Binder design against a thioredoxin-like protein from Enterococcaceae

The surface the binder covered was a patchwork of loops and short stretches of helix, with aromatic and aliphatic side chains set among polar and charged ones. It belongs to a thioredoxin-like fold domain-containing protein from Enterococcaceae, and the sequence used may be just one domain of that protein. All structures and outcomes described here are computed predictions, not laboratory measurements.

Target sequence: MGTTKIDTTKVTSSVGIKIGKSDAPNLLFEFVNLRCPFCKQWWDEKLDLISKEVKNDNLHYVIKLFNKDSASLSLGNVMHEYVPNNDQAIKIITDIYNTQSQWGILGSPEEVRAFAETTLGLTKQHNDKMLQDVMEEAVNANVHFVPTLIVDGFDFDQKISNDDFLSLLR

Starting sequence of the 64-residue minibinder: MEKARELREMMQELFGVKNYKEAVELFKDLYPGYADMYGIKSDEEADEILEELEIAFEEYEANQ

On the target, Pro37, Phe38, Gln41 and Leu73 lay in helices. Loops supplied Met1 and Gly2, Arg35 and Cys36, Lys68 and Ser70 to Ser72, His144 to Val146, and Asp157 to Lys159. The starting binder could not be placed reliably on the target. Every swap was made in the binder, and each variant was built from the running best and compared with it.

Pro32→Glu, in the binder's second helix, was predicted to be deleterious. Neither the starting design nor this variant settled into a trustworthy position, so no contacts could explain the difference. The starting design remained the running best.

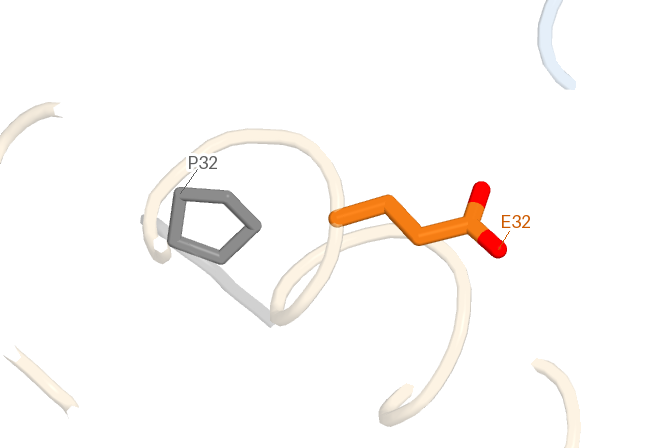
Pro32→Glu, with the old binder laid onto the new pose, the old side chain gray and the new one orange; target residues, blue in the close-ups, are too distant to be drawn here. Dashes in these pictures mark polar contacts in a single prediction; the text follows the consensus of the predictions, so the two can differ.

Leu30→Ser, in the same helix, was expected to help. The binder now had a defined position, with Ser30 resting against the target's Phe38 and hydrogen bonding to the backbone of its Val146. A small hydroxyl-bearing side chain can reach an exposed backbone group and bond to it, which leucine's cannot, and that probably helped to seat the helix. This variant became the running best.

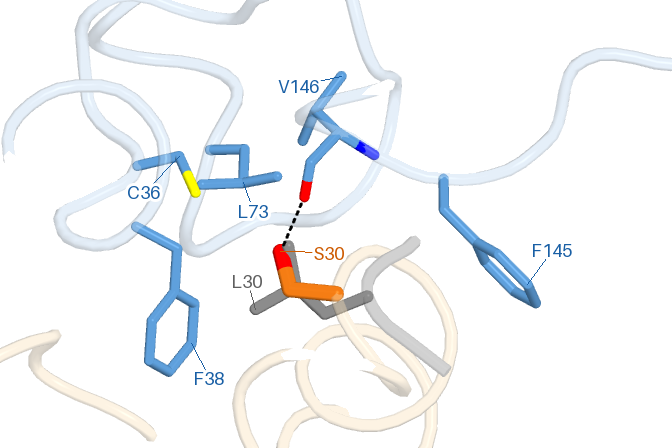
Leu30→Ser with target residues Cys36, Phe38, Leu73, Phe145 and Val146.

With Leu14→Met + Leu26→Ala, predicted binding was stronger. In the first helix, Met14 kept leucine's backbone hydrogen bond to the target's Arg35. In the second, Leu26 had lain against the target's Ser72 and Leu73, whereas Ala26 only grazed Ser72. The binder's Phe15 also lost contact with Arg35, and its Asp43 lost a hydrogen bond to the target's Met1 backbone. Relief of crowding might explain a gain despite these losses, but this variant could not separate the swaps. Both were carried forward.

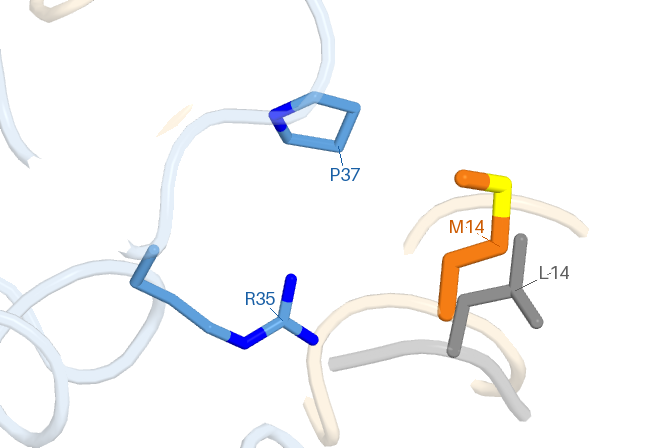
Leu14→Met with target residues Arg35 and Pro37.

Glu22→Arg was predicted to be severely damaging. Glu22, in the second helix, had leaned on the target's Ala71, and with arginine there the binder could no longer be placed with confidence. The longer, oppositely charged side chain may have suited this loop poorly, though no salt bridge had been present to lose. Glu22 stayed.

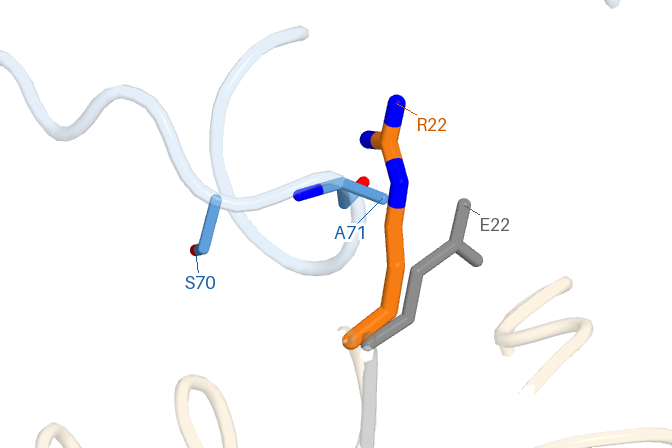
Glu22→Arg, laid onto the earlier design's pose, with target residues Ser70 and Ala71.

Met14→Glu was expected to hurt badly, and it too left the binder without a dependable position. Methionine's hydrogen bond to the target's Arg35 came from the backbone, which glutamate could equally have offered. The trouble more likely lay in putting a carboxylate near the target's nonpolar Pro37. The swap was dropped.

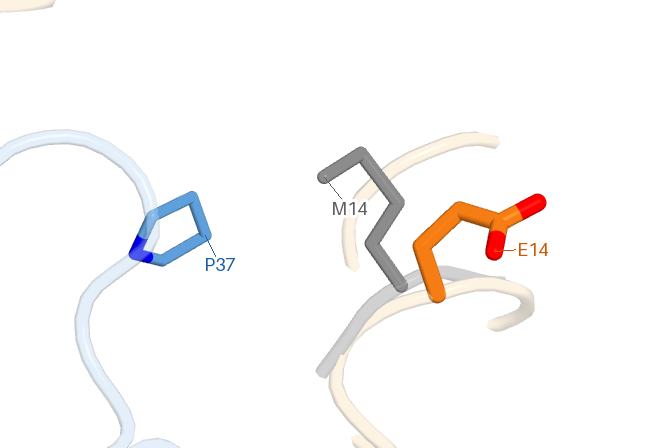
Met14→Glu, laid onto the earlier design's pose, with target residue Pro37.

Lys28→Glu, in the second helix, was computed to be favorable. Lysine had just brushed the target's Phe145, while glutamate lay against its Met1. Meanwhile the binder's Tyr31 came away from Phe145 and its Pro32 from the target's Asp157. An acid may be more comfortable than a base near the target's amino terminus, although no salt bridge appeared. Glu28 joined the running best.

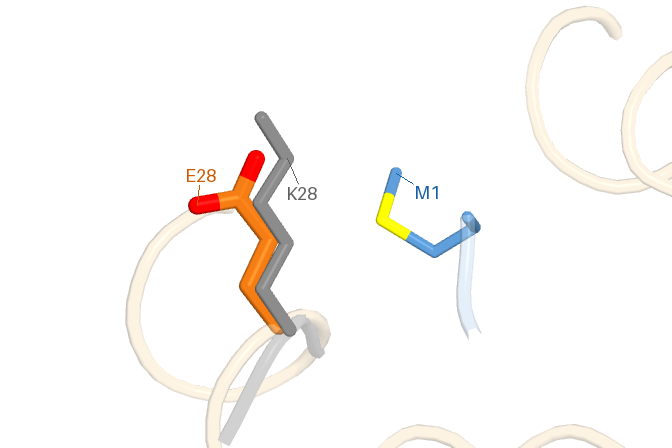
Lys28→Glu with target residue Met1.

Asp43→Glu, in the third helix, was predicted to be neutral. In the running best, Asp43 hydrogen bonded to the target's Met1 backbone and to its Thr3. The longer glutamate made only glancing contact with Met1, Gly2 and Thr3. Since losing those bonds cost nothing evident, they probably contributed little, as is common at a flexible chain end. Aspartate was retained.

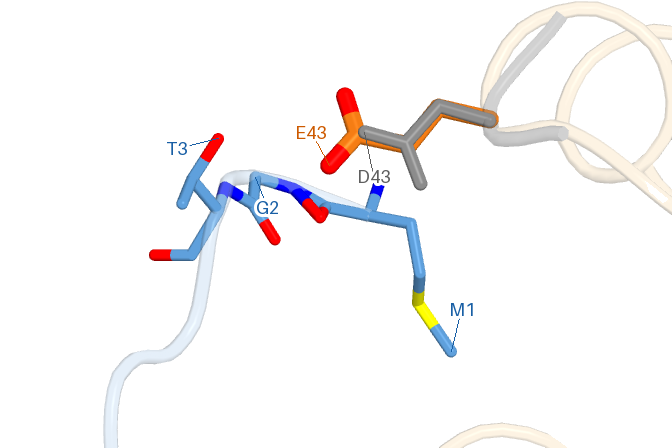
Asp43→Glu with target residues Met1, Gly2 and Thr3.

Phe15→Tyr, in the first helix, gave weaker predicted binding. Tyrosine kept phenylalanine's contacts with the target's Pro37 and Ser72 and added Arg35, while the binder's Tyr31 and Pro32 returned to the target's Phe145 and Asp157. More contact therefore brought no benefit. The added hydroxyl may have been partly shielded from water without finding a partner, and Phe15 was kept.

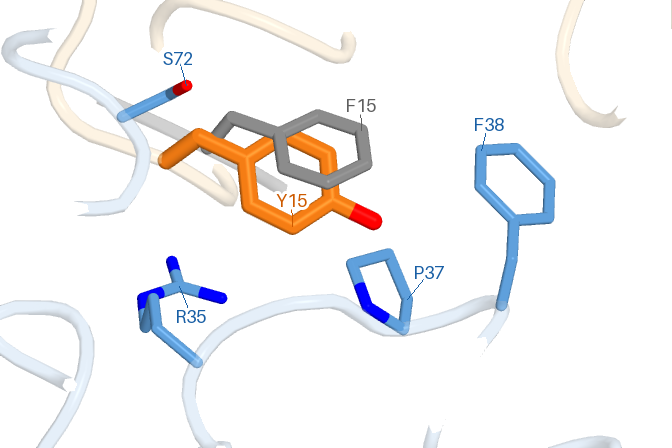
Phe15→Tyr with target residues Arg35, Pro37, Phe38 and Ser72.

Asp29→Glu was computed to be unfavorable. From the second helix, Asp29 nestled against the target's Lys68 and Leu73, formed a salt bridge with Lys68, hydrogen bonded to Ser70, and made a backbone-to-backbone hydrogen bond with Val146. Glutamate preserved all but the interactions with Lys68, and the binder's Tyr31 and Pro32 again reached the target's Phe145 and Asp157. One extra methylene apparently put the charge out of register with the lysine, so Asp29 stayed.

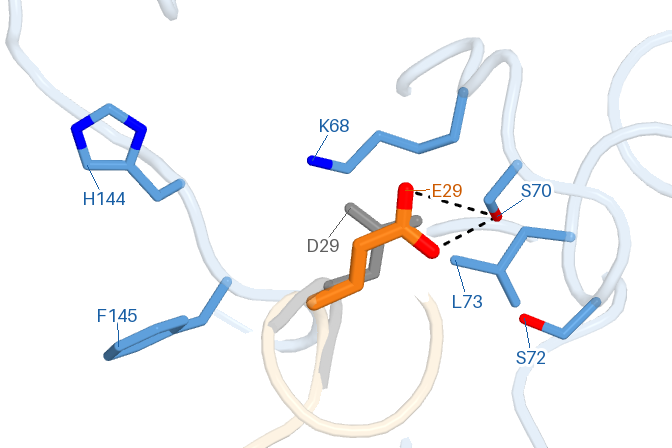
Asp29→Glu with target residues Lys68, Ser70, Ser72, Leu73, His144 and Phe145.

Glu25→Asp + Phe27→Tyr, both in the second helix, was expected to hurt. Glu25 had lightly touched the target's Ser70 and Ala71, and the shorter aspartate reached only Ser70. Phe27 had rested on the target's Met1, whereas tyrosine found no consistent partner. The binder's Pro32 regained the target's Asp157. Either the shorter acid or the more polar ring could have been responsible, and neither was kept.

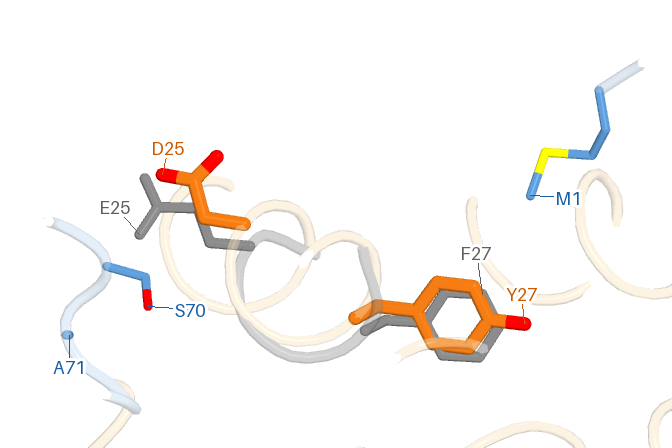
Glu25→Asp + Phe27→Tyr with target residues Met1, Ser70 and Ala71.

Glu28→Tyr was predicted to be deleterious. Both side chains lay against the target's Met1, and the binder's Tyr31 recovered its contact with the target's Phe145, so the contacts did not explain the decline. Having fared better than both lysine and tyrosine, Glu28 may have been preferred for its negative charge. It remained in place.

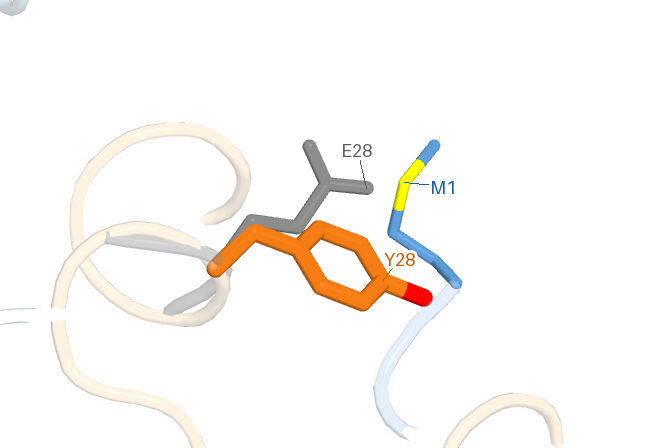
Glu28→Tyr with target residue Met1.

With Asp29→Ile, predicted binding was far weaker, and no reliable placement survived. Isoleucine has no side-chain group that could pair with the target's Lys68 or Ser70, and its branched shape may also have fitted poorly. Glutamate, which kept the Ser70 bond, had cost less, suggesting that both the polarity and the length of aspartate mattered. The running best was unchanged.

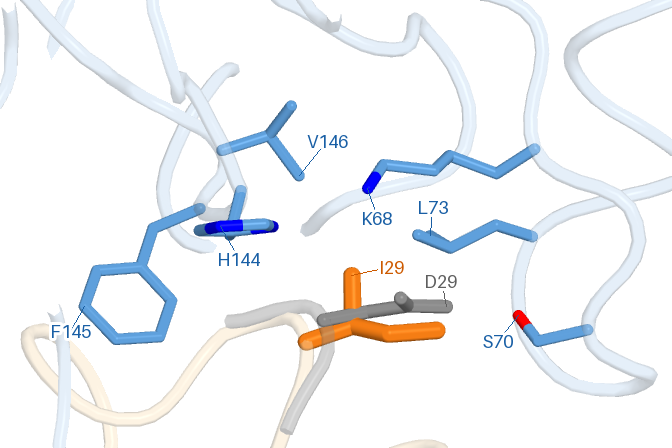
Asp29→Ile with target residues Lys68, Ser70, Leu73, His144, Phe145 and Val146.

Tyr34→Phe, in the second helix, was predicted to be highly advantageous. Both rings sat against the target's Phe38, but the first helix now engaged more fully. Its Met14 met the target's Pro37, and its Phe15 gained contact with Phe38 and a backbone hydrogen bond to Arg35. Removing the hydroxyl plausibly let both helices close around this hydrophobic patch. The variant became the running best.

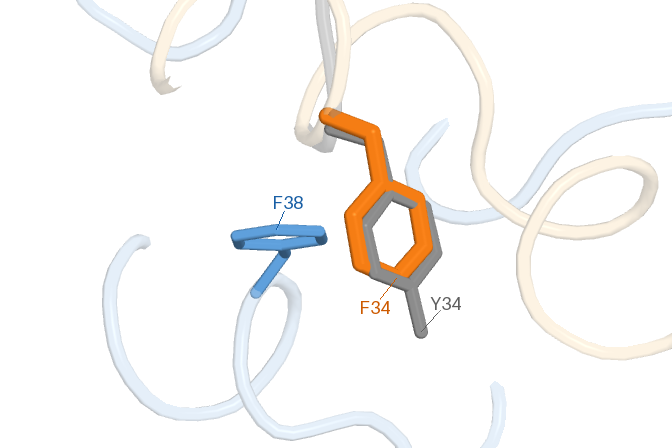
Tyr34→Phe with target residue Phe38.

Val17→Ser, in the loop between the first two helices, was computed to be strongly unfavorable. Valine had only skimmed the target's Ser72, and serine made no lasting contact. The binder's Phe15 lost a backbone hydrogen bond to Ser72, while its Pro32 touched the target's Asp157. These changes seem small for such a penalty, so valine may mainly have supported the binder's own loop. It was retained.

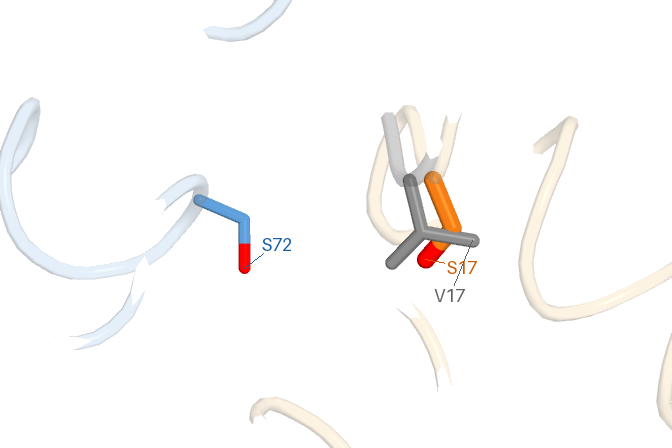
Val17→Ser with target residue Ser72.

Met14→Arg was predicted to be beneficial. Arginine kept both the backbone hydrogen bond to the target's Arg35 and the contact with Pro37, while the binder's Phe15 lost its backbone bond to the target's Ser72. No new interaction accounted for the gain. Arginine's long stem may cover proline as methionine did while its charged tip reaches water, something the shorter glutamate would manage less well. Arg14 was carried forward.

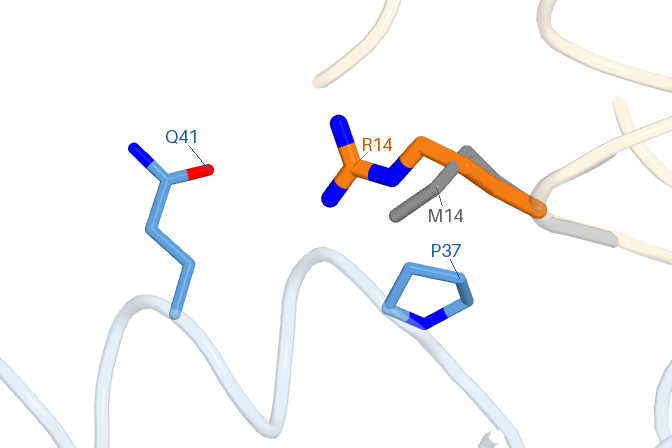
Met14→Arg with target residues Pro37 and Gln41.

Met10→Phe + Gly16→Ala was predicted to be tolerated, with no clear gain. In the first helix, Phe10 reached the target's Phe38 where methionine had made no stable contact. In the following loop, Ala16 kept glycine's faint contact with the target's Arg35 and also skimmed Gly104 and Ile105. The binder's Phe15 settled against the target's Ser72 and Leu73. The swaps may have mattered little or offset each other, and neither was adopted.

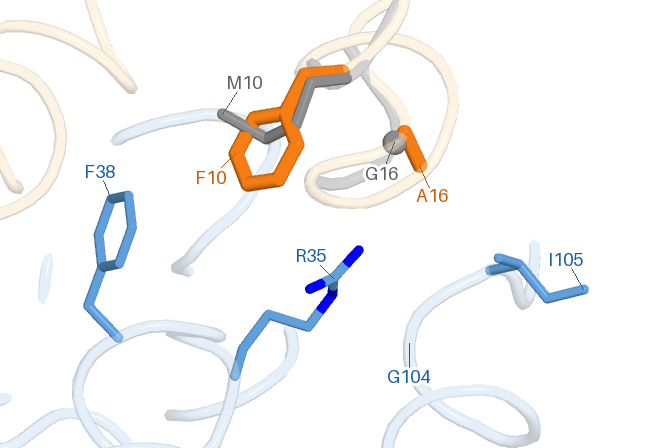
Met10→Phe + Gly16→Ala with target residues Arg35, Phe38, Gly104 and Ile105.

Ala26→Leu, which restored the starting residue, was expected to hurt greatly. Leucine pressed against the target's Leu73, where alanine had merely grazed Ser72, but the binder's Arg14 lost the target's Pro37 and its Phe15 lost Phe38. Phe15 regained its backbone bond to Ser72. Near the target's Asp157, the binder's Pro32 moved in and its Asp36 moved away. The extra bulk probably wedged the first helix off the hydrophobic patch, which suggests that alanine had contributed to the earlier double swap. Ala26 stayed.

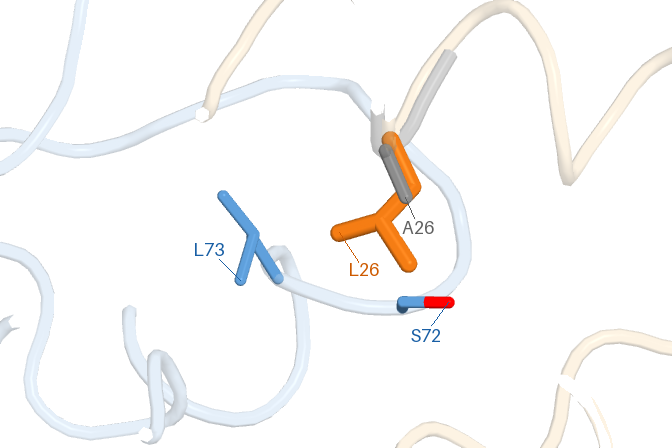
Ala26→Leu with target residues Ser72 and Leu73.

Gly33→Ser + Asp36→Arg, both in the second helix, left predicted binding about the same. Glycine had faintly contacted the target's Phe38 and Gln158, and serine sat more firmly on Phe38. Asp36 had lain against the target's Lys159, close to the like-charged Asp157; arginine contacted both and formed a salt bridge with Asp157. The binder's Phe15 also recovered its backbone bond to the target's Ser72. An exposed salt bridge may be worth little, or serine may have canceled its benefit. The pair was not kept.

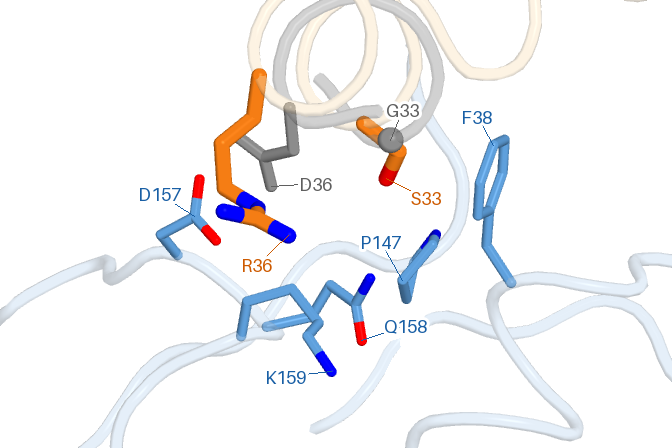
Gly33→Ser + Asp36→Arg with target residues Phe38, Pro147, Asp157, Gln158 and Lys159.

Ser30→Ile was predicted to be very damaging. Isoleucine touched the target's Phe38 and Leu73 but gave up serine's hydrogen bond to the Val146 backbone. The binder's Phe15 gained contact with the target's Ser72, and its Asp36 drew away from the target's Asp157. Both leucine and isoleucine had now fared worse than serine here, pointing to a tight spot that needed a small hydrogen-bonding side chain. Ser30 was retained.

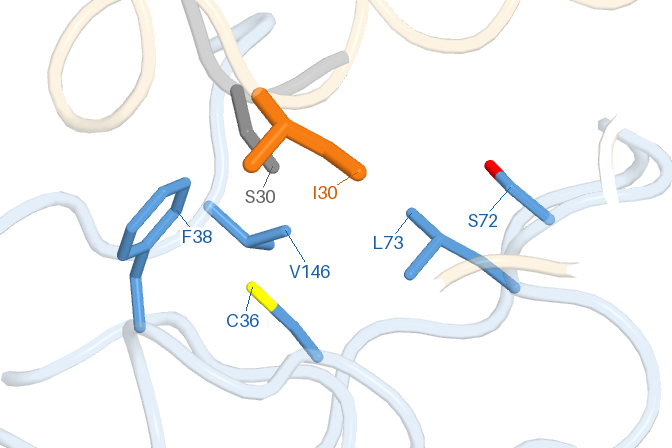
Ser30→Ile with target residues Cys36, Phe38, Ser72, Leu73 and Val146.

The best design overall was the variant that introduced Arg14. Relative to the start it carried Leu14→Arg + Leu26→Ala + Lys28→Glu + Leu30→Ser + Tyr34→Phe, with far stronger predicted binding and a confidently modelled interface.

Final sequence: MEKARELREMMQERFGVKNYKEAVEAFEDSYPGFADMYGIKSDEEADEILEELEIAFEEYEANQ

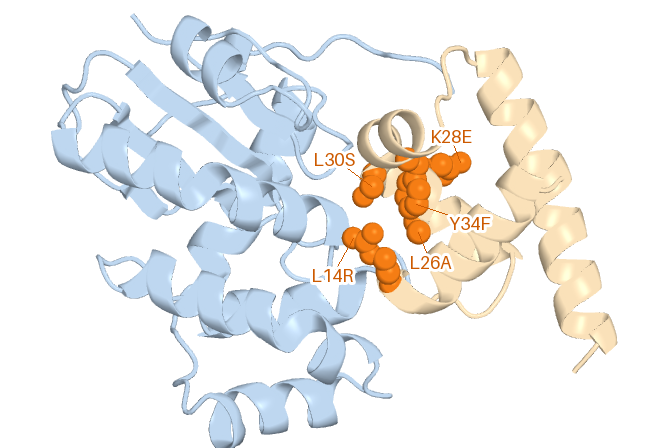
The whole final complex, with the target pale blue, the binder pale orange and the side chains that differ from the start as orange spheres.

On this target, the predictions favor a precise polar anchor beside a closely fitted hydrophobic patch. The anchor is the binder's Asp29, paired with the target's Lys68 and Ser70, together with its Ser30, and both bond to the target's Val146 backbone. The patch is the target's Pro37 and Phe38, covered by the binder's Phe15, Phe34, Met37 and Arg14, with the backbone at positions 14 and 15 bonding to the target's Arg35. Phenylalanine is preferred to tyrosine at 15 and 34, and a long, flexible side chain suits 14. Around this core, the predictions favor alanine at binder position 26, valine at 17, and glutamate at 22 and 28.

They disfavor bulky aliphatic side chains at binder positions 26 and 30, a longer or nonpolar residue at 29, glutamate at 14, serine at 17 and arginine at 22. Added contact alone is a poor guide, since several variants touched more of the target and were still predicted to bind less well.